Fitting a two-helix minibinder to a putative pre-16S rRNA nuclease

A surface that mixes hydrocarbon with charge poses a chemical problem: a binder must cover the nonpolar side chains without stranding the charged ones away from water. The site considered here, on a putative pre-16S rRNA nuclease from Flavobacteriales, was of this kind, with helices and loops that set alanine, valine and leucine beside arginine, lysine and aspartate. All structures and binding outcomes described here were computed, and none was measured.

Target sequence: MHSKTMWIGLDPGLRRTGLAESDAQGFMTFPVASLATADLARELTTRYGDGSSLHGVALGDPQRLDGGISHGAAARDVVAKVLAALWPEVTVHLVDERLTSKLAAQGAALLGRSKAVKKDKGQLDAAAASLILENFLMQKR

Starting design, 71 residues: MSEFEELEEDEELEEILEIMLDILDEIIEDSKNAKRFIKSGDYKEAEKYLAKFFEHVFFLFALIDVVLEMQ

The predicted pose of the binder on its target:
């Protein structure tokens, strides 16, 4: 049993999942990567092993403001199942994305008008994961 | 369930099924590559493709579980 070193945040998607990390105290968050969701278990194992060094995982929960089903619910569920099978002892916290998802979607729509911006979609995925993690850590304080 | 929510669920299901078919194609290629490297004696490379195979199957089970829950 070793000391915990960070939280991580995930922005779930059926094809791509954004990854972010915190510092050990949870004061700052850093975008890390955009991962192919099919490779998520391998990518997380390579980076974090069995997850025993993690305080927990903040997983985006894209819900509508009226509480209805949103377009991203399947992606959240798929990523949650991967995490449960990979790291049964690691706590996964669902993070309400209603405002954060709206801002990320607005930014993506604006940026999707050029080819150069489309090549940077990985930066947007990682940035969205960082916002999810930041929102989670602010609520914990 | 509203008609709008049913249309969104149908679109999600179609996307998941498309991804499952893509992953099955990758599993076929992983198997072919693992076989090729076993035959050539490059067992480290064969292991890489067997690991990819296993992880793709792992992901398929997460996908099919979600599909079954949507039914």
């Amino acid at each position: 049993m070793h000391s915990k070193t960070m939280w991580i945040g995930l922005d779930p998607g059926l094809r791509r999942t954004g990854l972010a990390e915190s510092d050990a105290q949870g004061f700052m968050t850093f975008p890390v990567a955009s991962l192919a969701t099919a490779d998520l278990a391998r990518e997380l194992t390579t980076r974090y092993g069995d997850g025993s060094s993690l305080h927990g995982v903040a997983l985006g929960d894209p819900q509508r403001l009226d509480g209805g089903i949103s377009h991203g619910a399947a992606a959240r569920d798929v990523v949650a199942k991967v995490l449960a099978a990979l790291w049964p002892e690691v706590t996964v916290h669902l993070v309400d994305e209603r405002l954060t998802s709206k801002l990320a979607a607005q930014g993506a729509a604006l940026l999707g008008r050029s080819k150069a911006v489309k090549k940077d979609k990985g930066q947007l995925d990682a940035a969205a994961a960082s916002l999810i993690l930041e929102n989670f850590l602010m609520q914990k304080r | 369930m509203s008609e709008f929510e049913e249309l969104e669920e149908d679109e999600e299901l179609e996307e998941i099924l498309e991804i499952m078919l893509d992953i099955l194609d990758e599993i076929i290629e992983d198997s072919k590559n693992a076989k090729r490297f076993i035959k050539s004696g490059d067992y480290k490379e064969a292991e890489k493709y067997l690991a990819k195979f296993f992880e793709h199957v792992f992901f398929l089970f997460a996908l099919i579980d979600v599909v079954l829950e949507m039914q």

In the starting model, the binder's first helix lay along the target's Leu14, Arg15 and His71. Its second helix presented Phe58, Phe59, Leu63 and Val66 to the nonpolar surface around the target's Val78, flanked by salt bridges to the target's Arg42 and Lys81. Each mutant was made from the best design so far and compared with it, and every substitution was in the binder.

The first mutant changed valine 66 to leucine, which appeared unfavorable to predicted binding. Val66, on the second helix, had nestled against the target's Ala74, Asp77, Val78 and Lys81. With leucine, the binder could not be placed reliably. Leucine is also nonpolar but reaches farther, so the space may have been too shallow for it. Valine was retained.

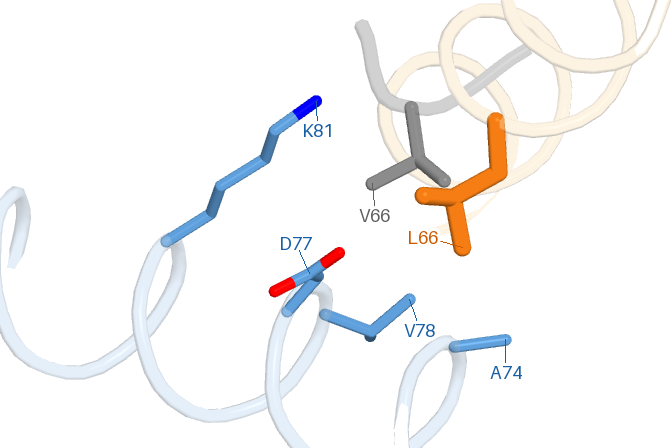
Valine 66 to leucine near the target's Ala74, Asp77, Val78 and Lys81, with the old side chain gray, the new one orange and target residues blue. Dashes in these pictures mark polar contacts in a single prediction; the discussion ignores those that don't recur across predictions.

Changing valine 66 to aspartate rendered the modelled binder far less sticky toward the target. Again no dependable pose emerged. Aspartate is close to valine in size, but it would bring a carboxylate against the target's nonpolar Val78 and near the like charge of Asp77. Position 66 apparently required the appropriate polarity as well as shape, and valine stayed.

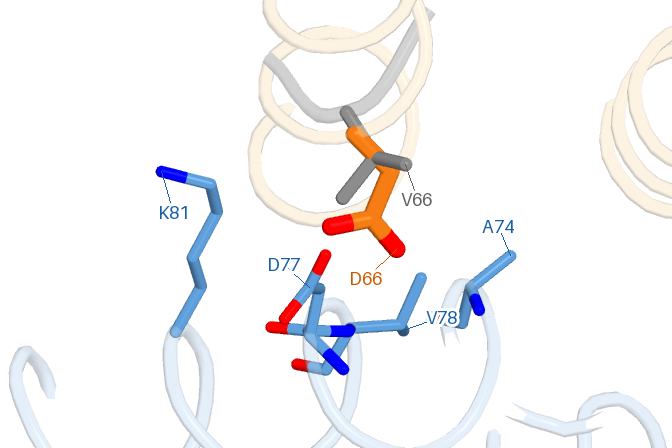
Valine 66 to aspartate, overlaid on the earlier pose, with the target's Ala74, Asp77, Val78 and Lys81.

Once phenylalanine 59 was changed to valine, predicted affinity was much lower. The ring had spanned the target's Thr37, Ala38 and Val78, linking separate helices, and the mutant had no well-defined position on the target. A short side chain probably could not bridge that distance, however hydrophobic it was. Phe59 was kept.

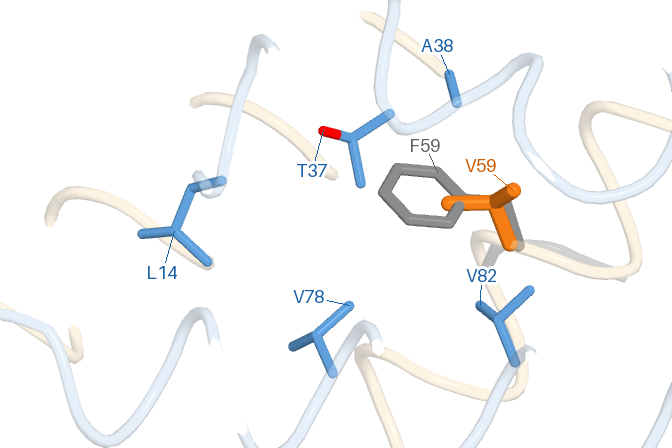
Phenylalanine 59 to valine, overlaid on the earlier pose, with the target's Leu14, Thr37, Ala38, Val78 and Val82.

With glutamate 11 changed to aspartate, the binder was expected to bind about as strongly as before. Neither side chain at this first-helix position made lasting contact with the target, and the substitution preserved the charge. The starting sequence remained the best design so far.

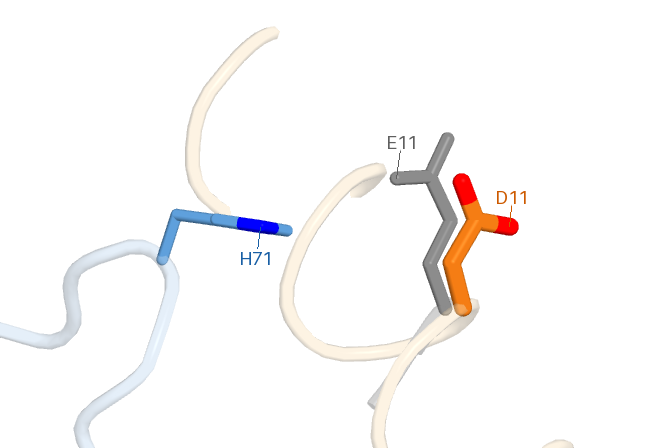
Glutamate 11 to aspartate, with the target's His71.

For glutamate 12 to arginine together with alanine 62 to phenylalanine, the model expected binding to fall sharply. Glu12 had rested against the target's His71 and Ala74 and hydrogen bonded to the Ala74 backbone. Ala62 had just grazed the target's Val78, Lys81 and Val82. The mutant could not be docked with confidence and was discarded. A ring may have been too bulky at position 62, but the charge reversal at 12 could also have been responsible.

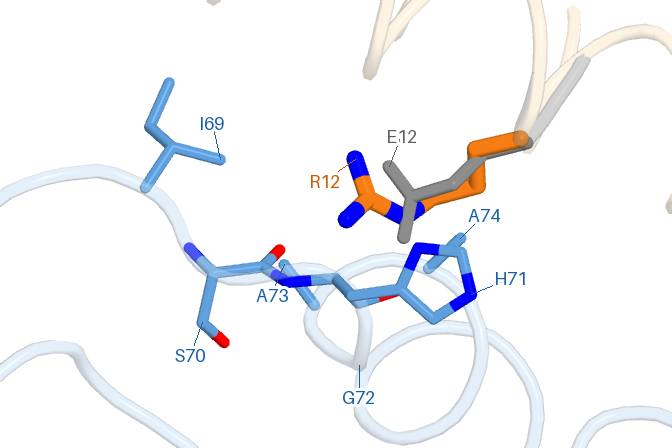
Glutamate 12 to arginine, overlaid on the earlier pose, with the target's Ile69, Ser70, His71 and Ala74.

Glutamate 55 to serine seemed favorable to predicted binding. Glu55, on the second helix, had formed a salt bridge with the target's Arg42. Serine gave that up but hydrogen bonded to the target's backbone at Ala38, Asp39, Ala41 and Arg42, while the binder's Ala51 and Lys52 came to rest against Arg42. The small side chain probably allowed a closer approach, worth more than an exposed ion pair, even though it brought Lys52 near a like charge. This mutant became the best design so far.

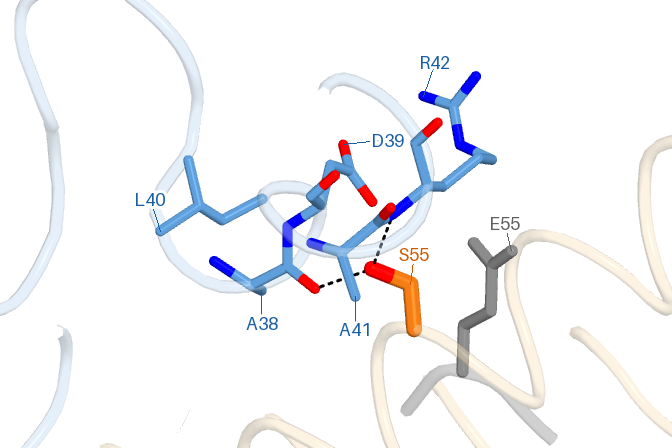
Glutamate 55 to serine, with the target's Ala38, Asp39, Leu40, Ala41 and Arg42.

Glutamate 9 to alanine, combined with glutamate 11 to arginine, made the binder stickier in the prediction. Neither position steadily touched the target before or after, so the contacts did not explain the gain. Thinning a dense run of negative charge may have steadied the first helix. Both substitutions were carried forward.

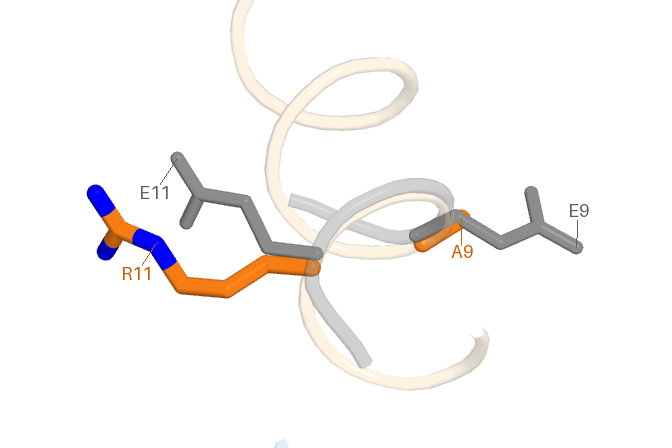
Glutamate 9 to alanine and glutamate 11 to arginine, with no target residue close enough to draw.

After phenylalanine 58 was changed to tryptophan, computed affinity was lower. In the best design so far, Phe58 lay against the target's Ala41, Ala85 and Leu86, and tryptophan met the same residues. The larger ring thus found no new partner and may have fitted less comfortably. It was not adopted.

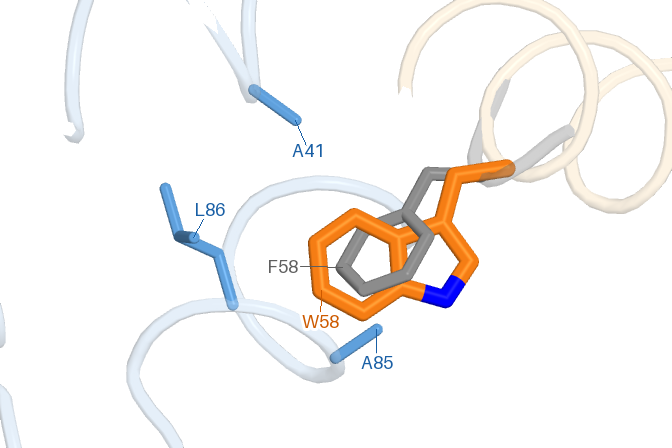
Phenylalanine 58 to tryptophan, with the target's Ala41, Ala85 and Leu86.

When lysine 48 was changed to aspartate, the binder was predicted to bind more strongly. Position 48, on the second helix, had no persistent contact with the target in either form. However, the close approach of like charges between the binder's Lys52 and the target's Arg42 disappeared. An aspartate one turn away could have drawn Lys52 aside or offset the local positive charge. Asp48 joined the best design so far.

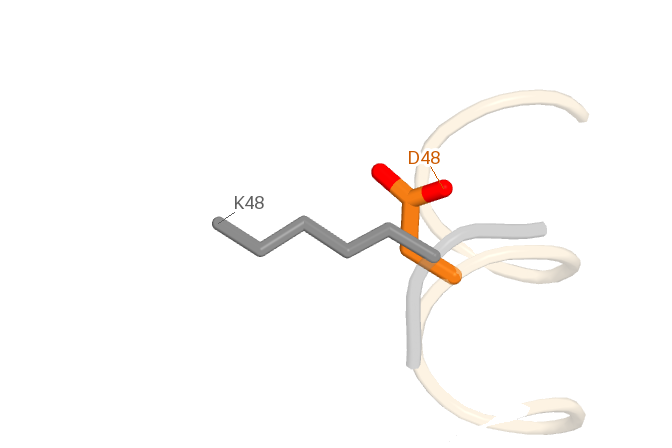
Lysine 48 to aspartate, with no target residue close enough to draw.

For glutamate 12 to tyrosine with histidine 56 to arginine, the model expected a steep drop in binding. Tyr12 exchanged the target's Ala74 for Ile69 and Ser70 while keeping His71. Arg56 stayed against the target's Ala38 and replaced histidine's hydrogen bond to Asp39 with a salt bridge. Elsewhere, the binder's Asp22 paired with the target's Arg15, but its Glu15 left the target's Leu14. These contacts did not readily account for so large a loss, and neither substitution was kept.

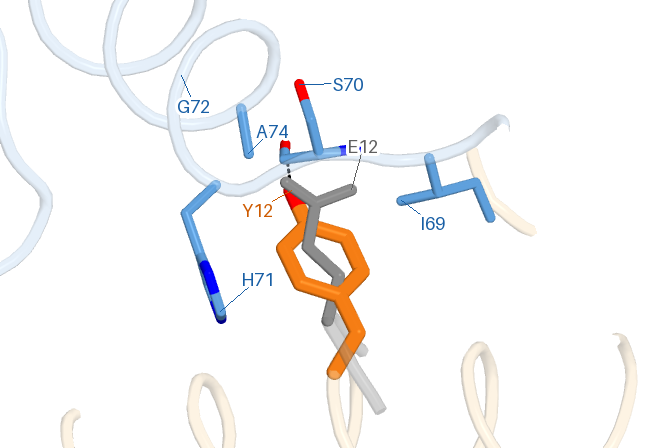
Glutamate 12 to tyrosine, with the target's Ile69, Ser70, His71 and Ala74.

Glutamate 8 to histidine, phenylalanine 59 to valine and alanine 62 to isoleucine together appeared highly unfavorable to predicted binding. Glu8 had touched the target's Ile69, Phe59 had covered Thr37, Ala38 and Val78, and Ala62 had sat against Val78 and Lys81. The mutant yielded no trustworthy complex and was set aside. Val59 alone had already been very damaging, and added bulk at position 62 evidently did not compensate.

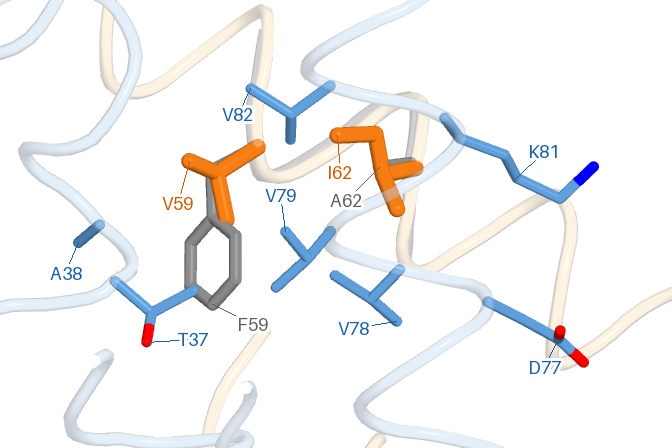
Phenylalanine 59 to valine and alanine 62 to isoleucine, overlaid on the earlier pose, with the target's Thr37, Ala38, Val78, Lys81 and Val82.

Glutamate 15 to histidine, paired with serine 55 to phenylalanine, left the modelled binder much less sticky. The binder's Glu15 had lain against the target's Leu14 and hydrogen bonded to His71, while Ser55 had bonded to the backbone between the target's Ala38 and Arg42. The mutant's placement was uncertain. A phenyl ring could not replace the serine hydroxyl and probably lacked room, although the loss of Glu15 may also have mattered. Both original residues stayed.

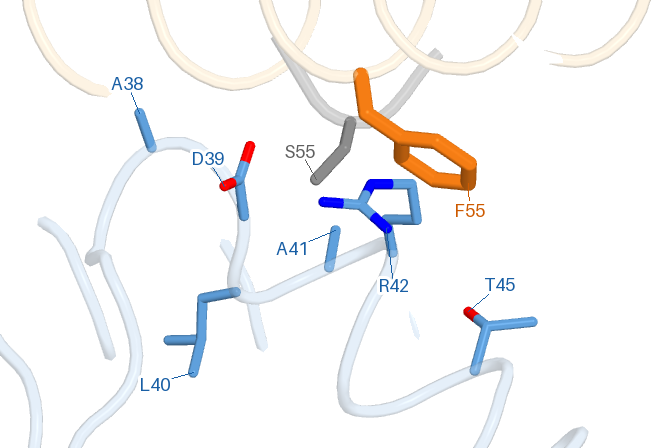
Serine 55 to phenylalanine, with the target's Ala38, Asp39, Ala41, Arg42 and Thr45.

Once isoleucine 19 was changed to threonine and valine 66 to alanine, expected affinity was far lower. Ile19, on the first helix, had covered the target's Leu14 and Arg15, whereas threonine reached only Arg15. Ala66 lost the target's Asp77 and only brushed Val78 and Lys81, and the binder's Ser55 lost its hydrogen bond to the target's Ala41. New contacts from the binder's Ile16 to Ala74 and Asp22 to Arg15 did not make up the difference. Thinner nonpolar packing on both helices was the likely cause, and the pair was rejected.

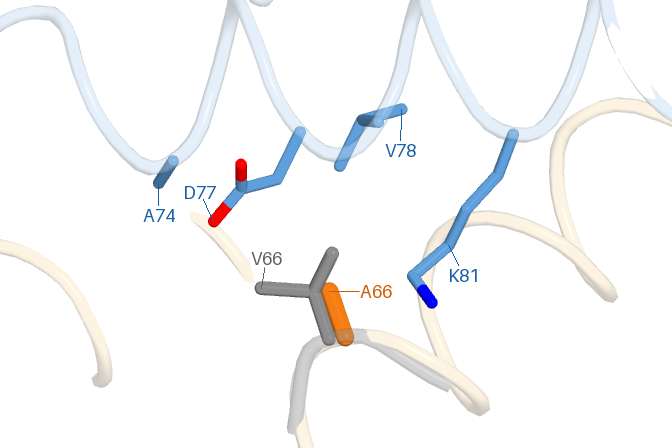
Valine 66 to alanine, with the target's Ala74, Asp77, Val78 and Lys81.

With glutamate 12 changed to isoleucine and phenylalanine 58 to tyrosine, the binder was predicted to hold the target more strongly. Ile12 moved from the target's Ala74 toward the loop residues Ile69 and Ser70 while retaining His71. Tyr58 kept phenylalanine's partners, and the binder's Glu18 gained a salt bridge to the target's Arg15. Isoleucine plausibly suited the nonpolar Ile69, but Tyr12 had met the same residues in a mutant that fared poorly, so those contacts alone guaranteed nothing. Both substitutions entered the best design so far, their separate effects unknown.

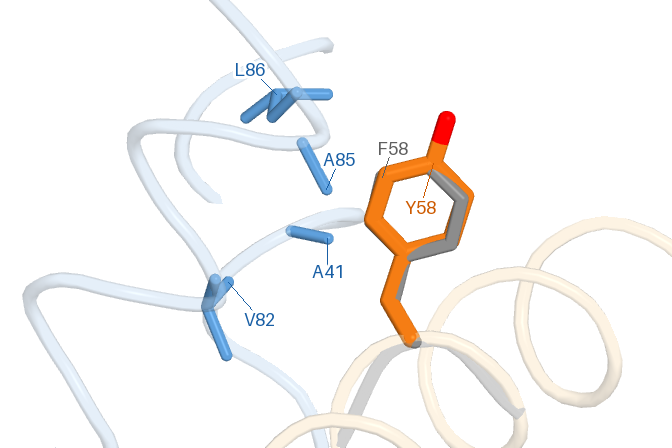
Phenylalanine 58 to tyrosine, with the target's Ala41, Val82, Ala85 and Leu86.

For phenylalanine 54 to alanine, histidine 56 to phenylalanine and alanine 62 to tryptophan, the model expected binding to fall greatly. Phe54 had contacted the target's Leu86, His56 had hydrogen bonded to Asp39, and Ala62 had fitted against Val78 and Lys81. No convincing pose remained, and the mutant was dropped. Crowding at position 62 would agree with the earlier mutants that enlarged it, but Phe56 also removed a polar partner for the target's Asp39.

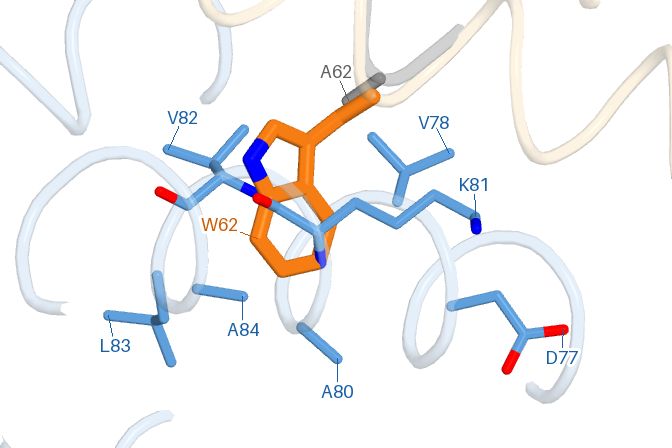
Alanine 62 to tryptophan, overlaid on the earlier pose, with the target's Asp77, Val78, Lys81 and Val82.

Phenylalanine 4 to arginine with isoleucine 19 to leucine seemed largely inconsequential for predicted binding. Position 4 made no regular contact with the target either way. Leu19 kept the target's Leu14 but lost Arg15, and the binder's Glu18 also lost its salt bridge to Arg15. Covering Leu14 may therefore have mattered more than these contacts with Arg15. The best design so far was unchanged.

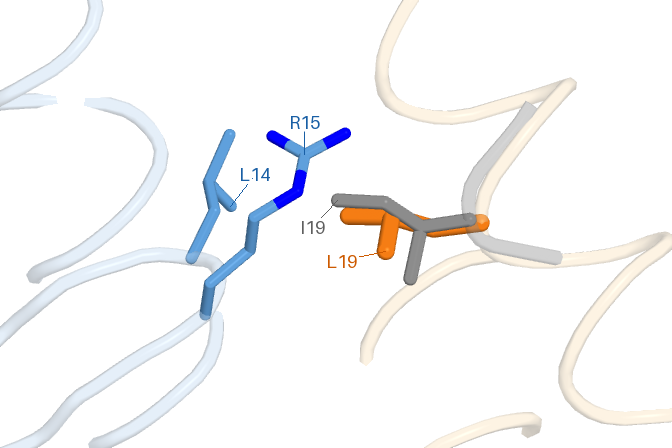
Isoleucine 19 to leucine, with the target's Leu14 and Arg15.

Isoleucine 19 to phenylalanine, together with aspartate 65 to glutamine, made the binder less sticky in the model. Gln65 lay against the target's Lys81 as aspartate had, though without a complementary charge. Phe19 touched only the target's Arg15. The binder's Glu15 and Ile16 both came away from the target's Leu14, and Glu15 lost a salt bridge to Arg15. The ring may have pushed the first helix off this loop. Neither substitution was retained.

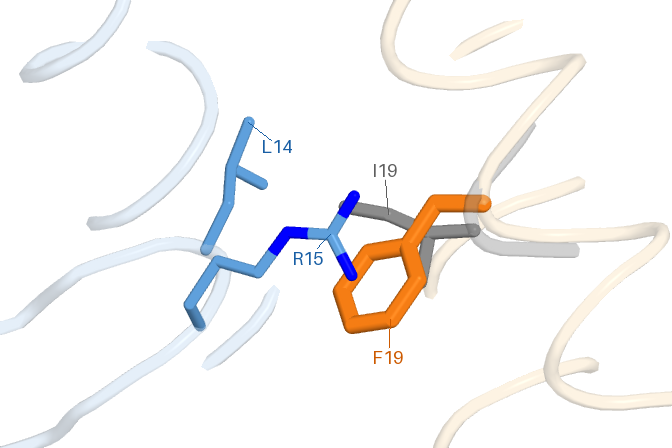
Isoleucine 19 to phenylalanine, with the target's Leu14 and Arg15.

After glutamate 8 was changed to lysine, aspartate 22 to glutamine and phenylalanine 59 to methionine, predicted affinity was lower. Glu8 had skimmed the target's Ile69 and His71, whereas Lys8 approached the like charge of the target's Arg64. Gln22 turned a glancing contact with the target's Arg15 into a hydrogen bond, and the binder's Ile23 reached the target's Ala38. Met59, longer than valine, preserved phenylalanine's partners. Either charge repulsion or the loss of a rigid ring could have outweighed the gains, and the mutant was not kept.

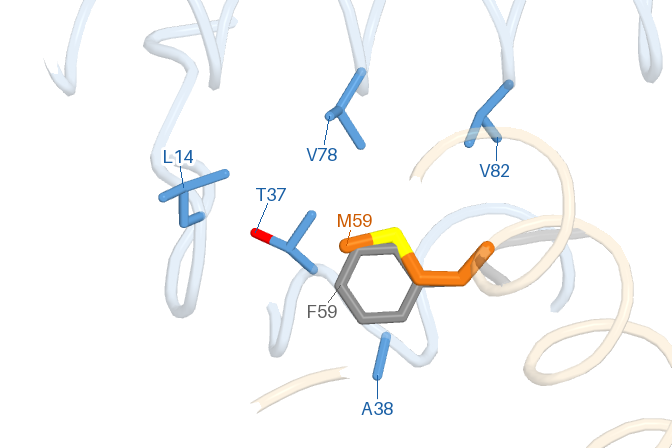
Phenylalanine 59 to methionine, with the target's Leu14, Thr37, Ala38, Val78 and Val82.

With phenylalanine 4 changed to arginine, phenylalanine 54 to arginine and tyrosine 58 to isoleucine, the binder was expected to bind more strongly. Position 4 remained away from the interface. Phe54 had leaned on the target's Leu86, while Arg54 only grazed Thr45 and Leu86. Ile58 traded the target's Ala41, Ala85 and Leu86 for Val82, and the binder's Ser55 lost its hydrogen bond to the target's Asp39. The sparser contacts did not explain the gain, though a compact isoleucine may have seated well on Val82. All three substitutions were carried forward.

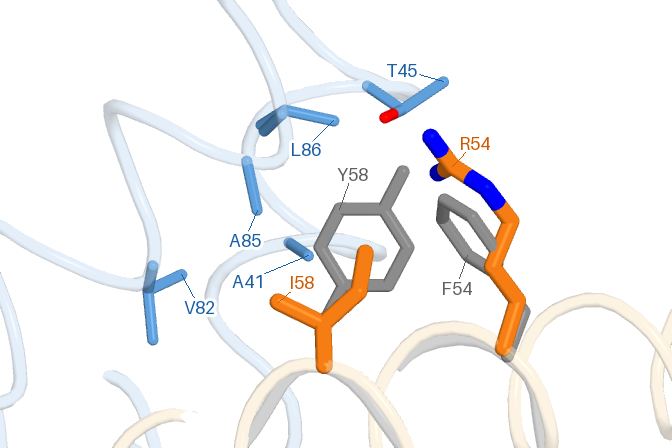
Tyrosine 58 to isoleucine and phenylalanine 54 to arginine, with the target's Ala41, Thr45, Val82, Ala85 and Leu86.

That mutant was the best design overall, with a confidently modelled interface and far better predicted binding than the start. It differed from the starting design by Arg4, Ala9, Arg11, Ile12, Asp48, Arg54, Ser55 and Ile58.

Final design: MSEREELEADRILEEILEIMLDILDEIIEDSKNAKRFIKSGDYKEAEDYLAKFRSHVIFLFALIDVVLEMQ

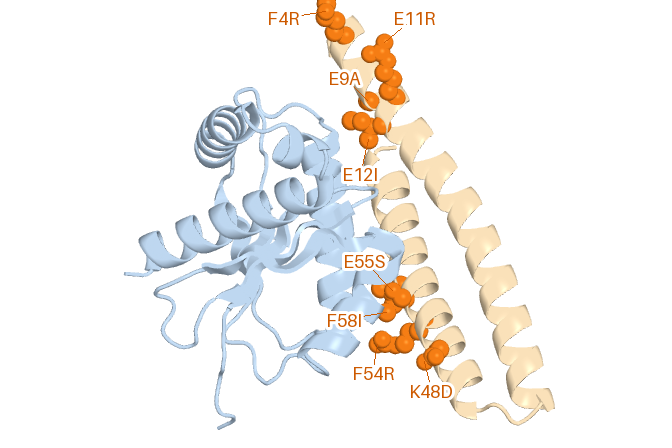
The final complex, with the target pale blue, the binder pale orange and the side chains that differ from the start shown as orange spheres.

For this target, the predictions favored a closely fitted nonpolar center around its Val78. On the binder, this meant phenylalanine at 59, valine at 66, the untested Leu63, and probably a small residue at 62, although that position was never changed alone. Position 55 favored a small hydroxyl side chain able to reach the target's backbone near Ala38 and Arg42. Position 58 did not need a ring, since isoleucine served in the best design. On the first helix, the preferred designs had isoleucine at 12, beside the target's Ile69, and isoleucine or leucine at 19, over its Leu14.

Around this center, the favored design kept polar partners for the target: Glu8 and Glu15 for His71, Glu15 and Glu18 for Arg15, His56 for Asp39, and Asp65 and Glu69 beside Lys81. Charge away from the contact surface also counted, with aspartate preferred to lysine at 48. The predictions argued against valine at 59, leucine or aspartate at 66 and tryptophan at 58. Less certainly, because these came in combinations, they disfavored bulk at 55 or 62, threonine or phenylalanine at 19, alanine at 66 and positive charge at 8.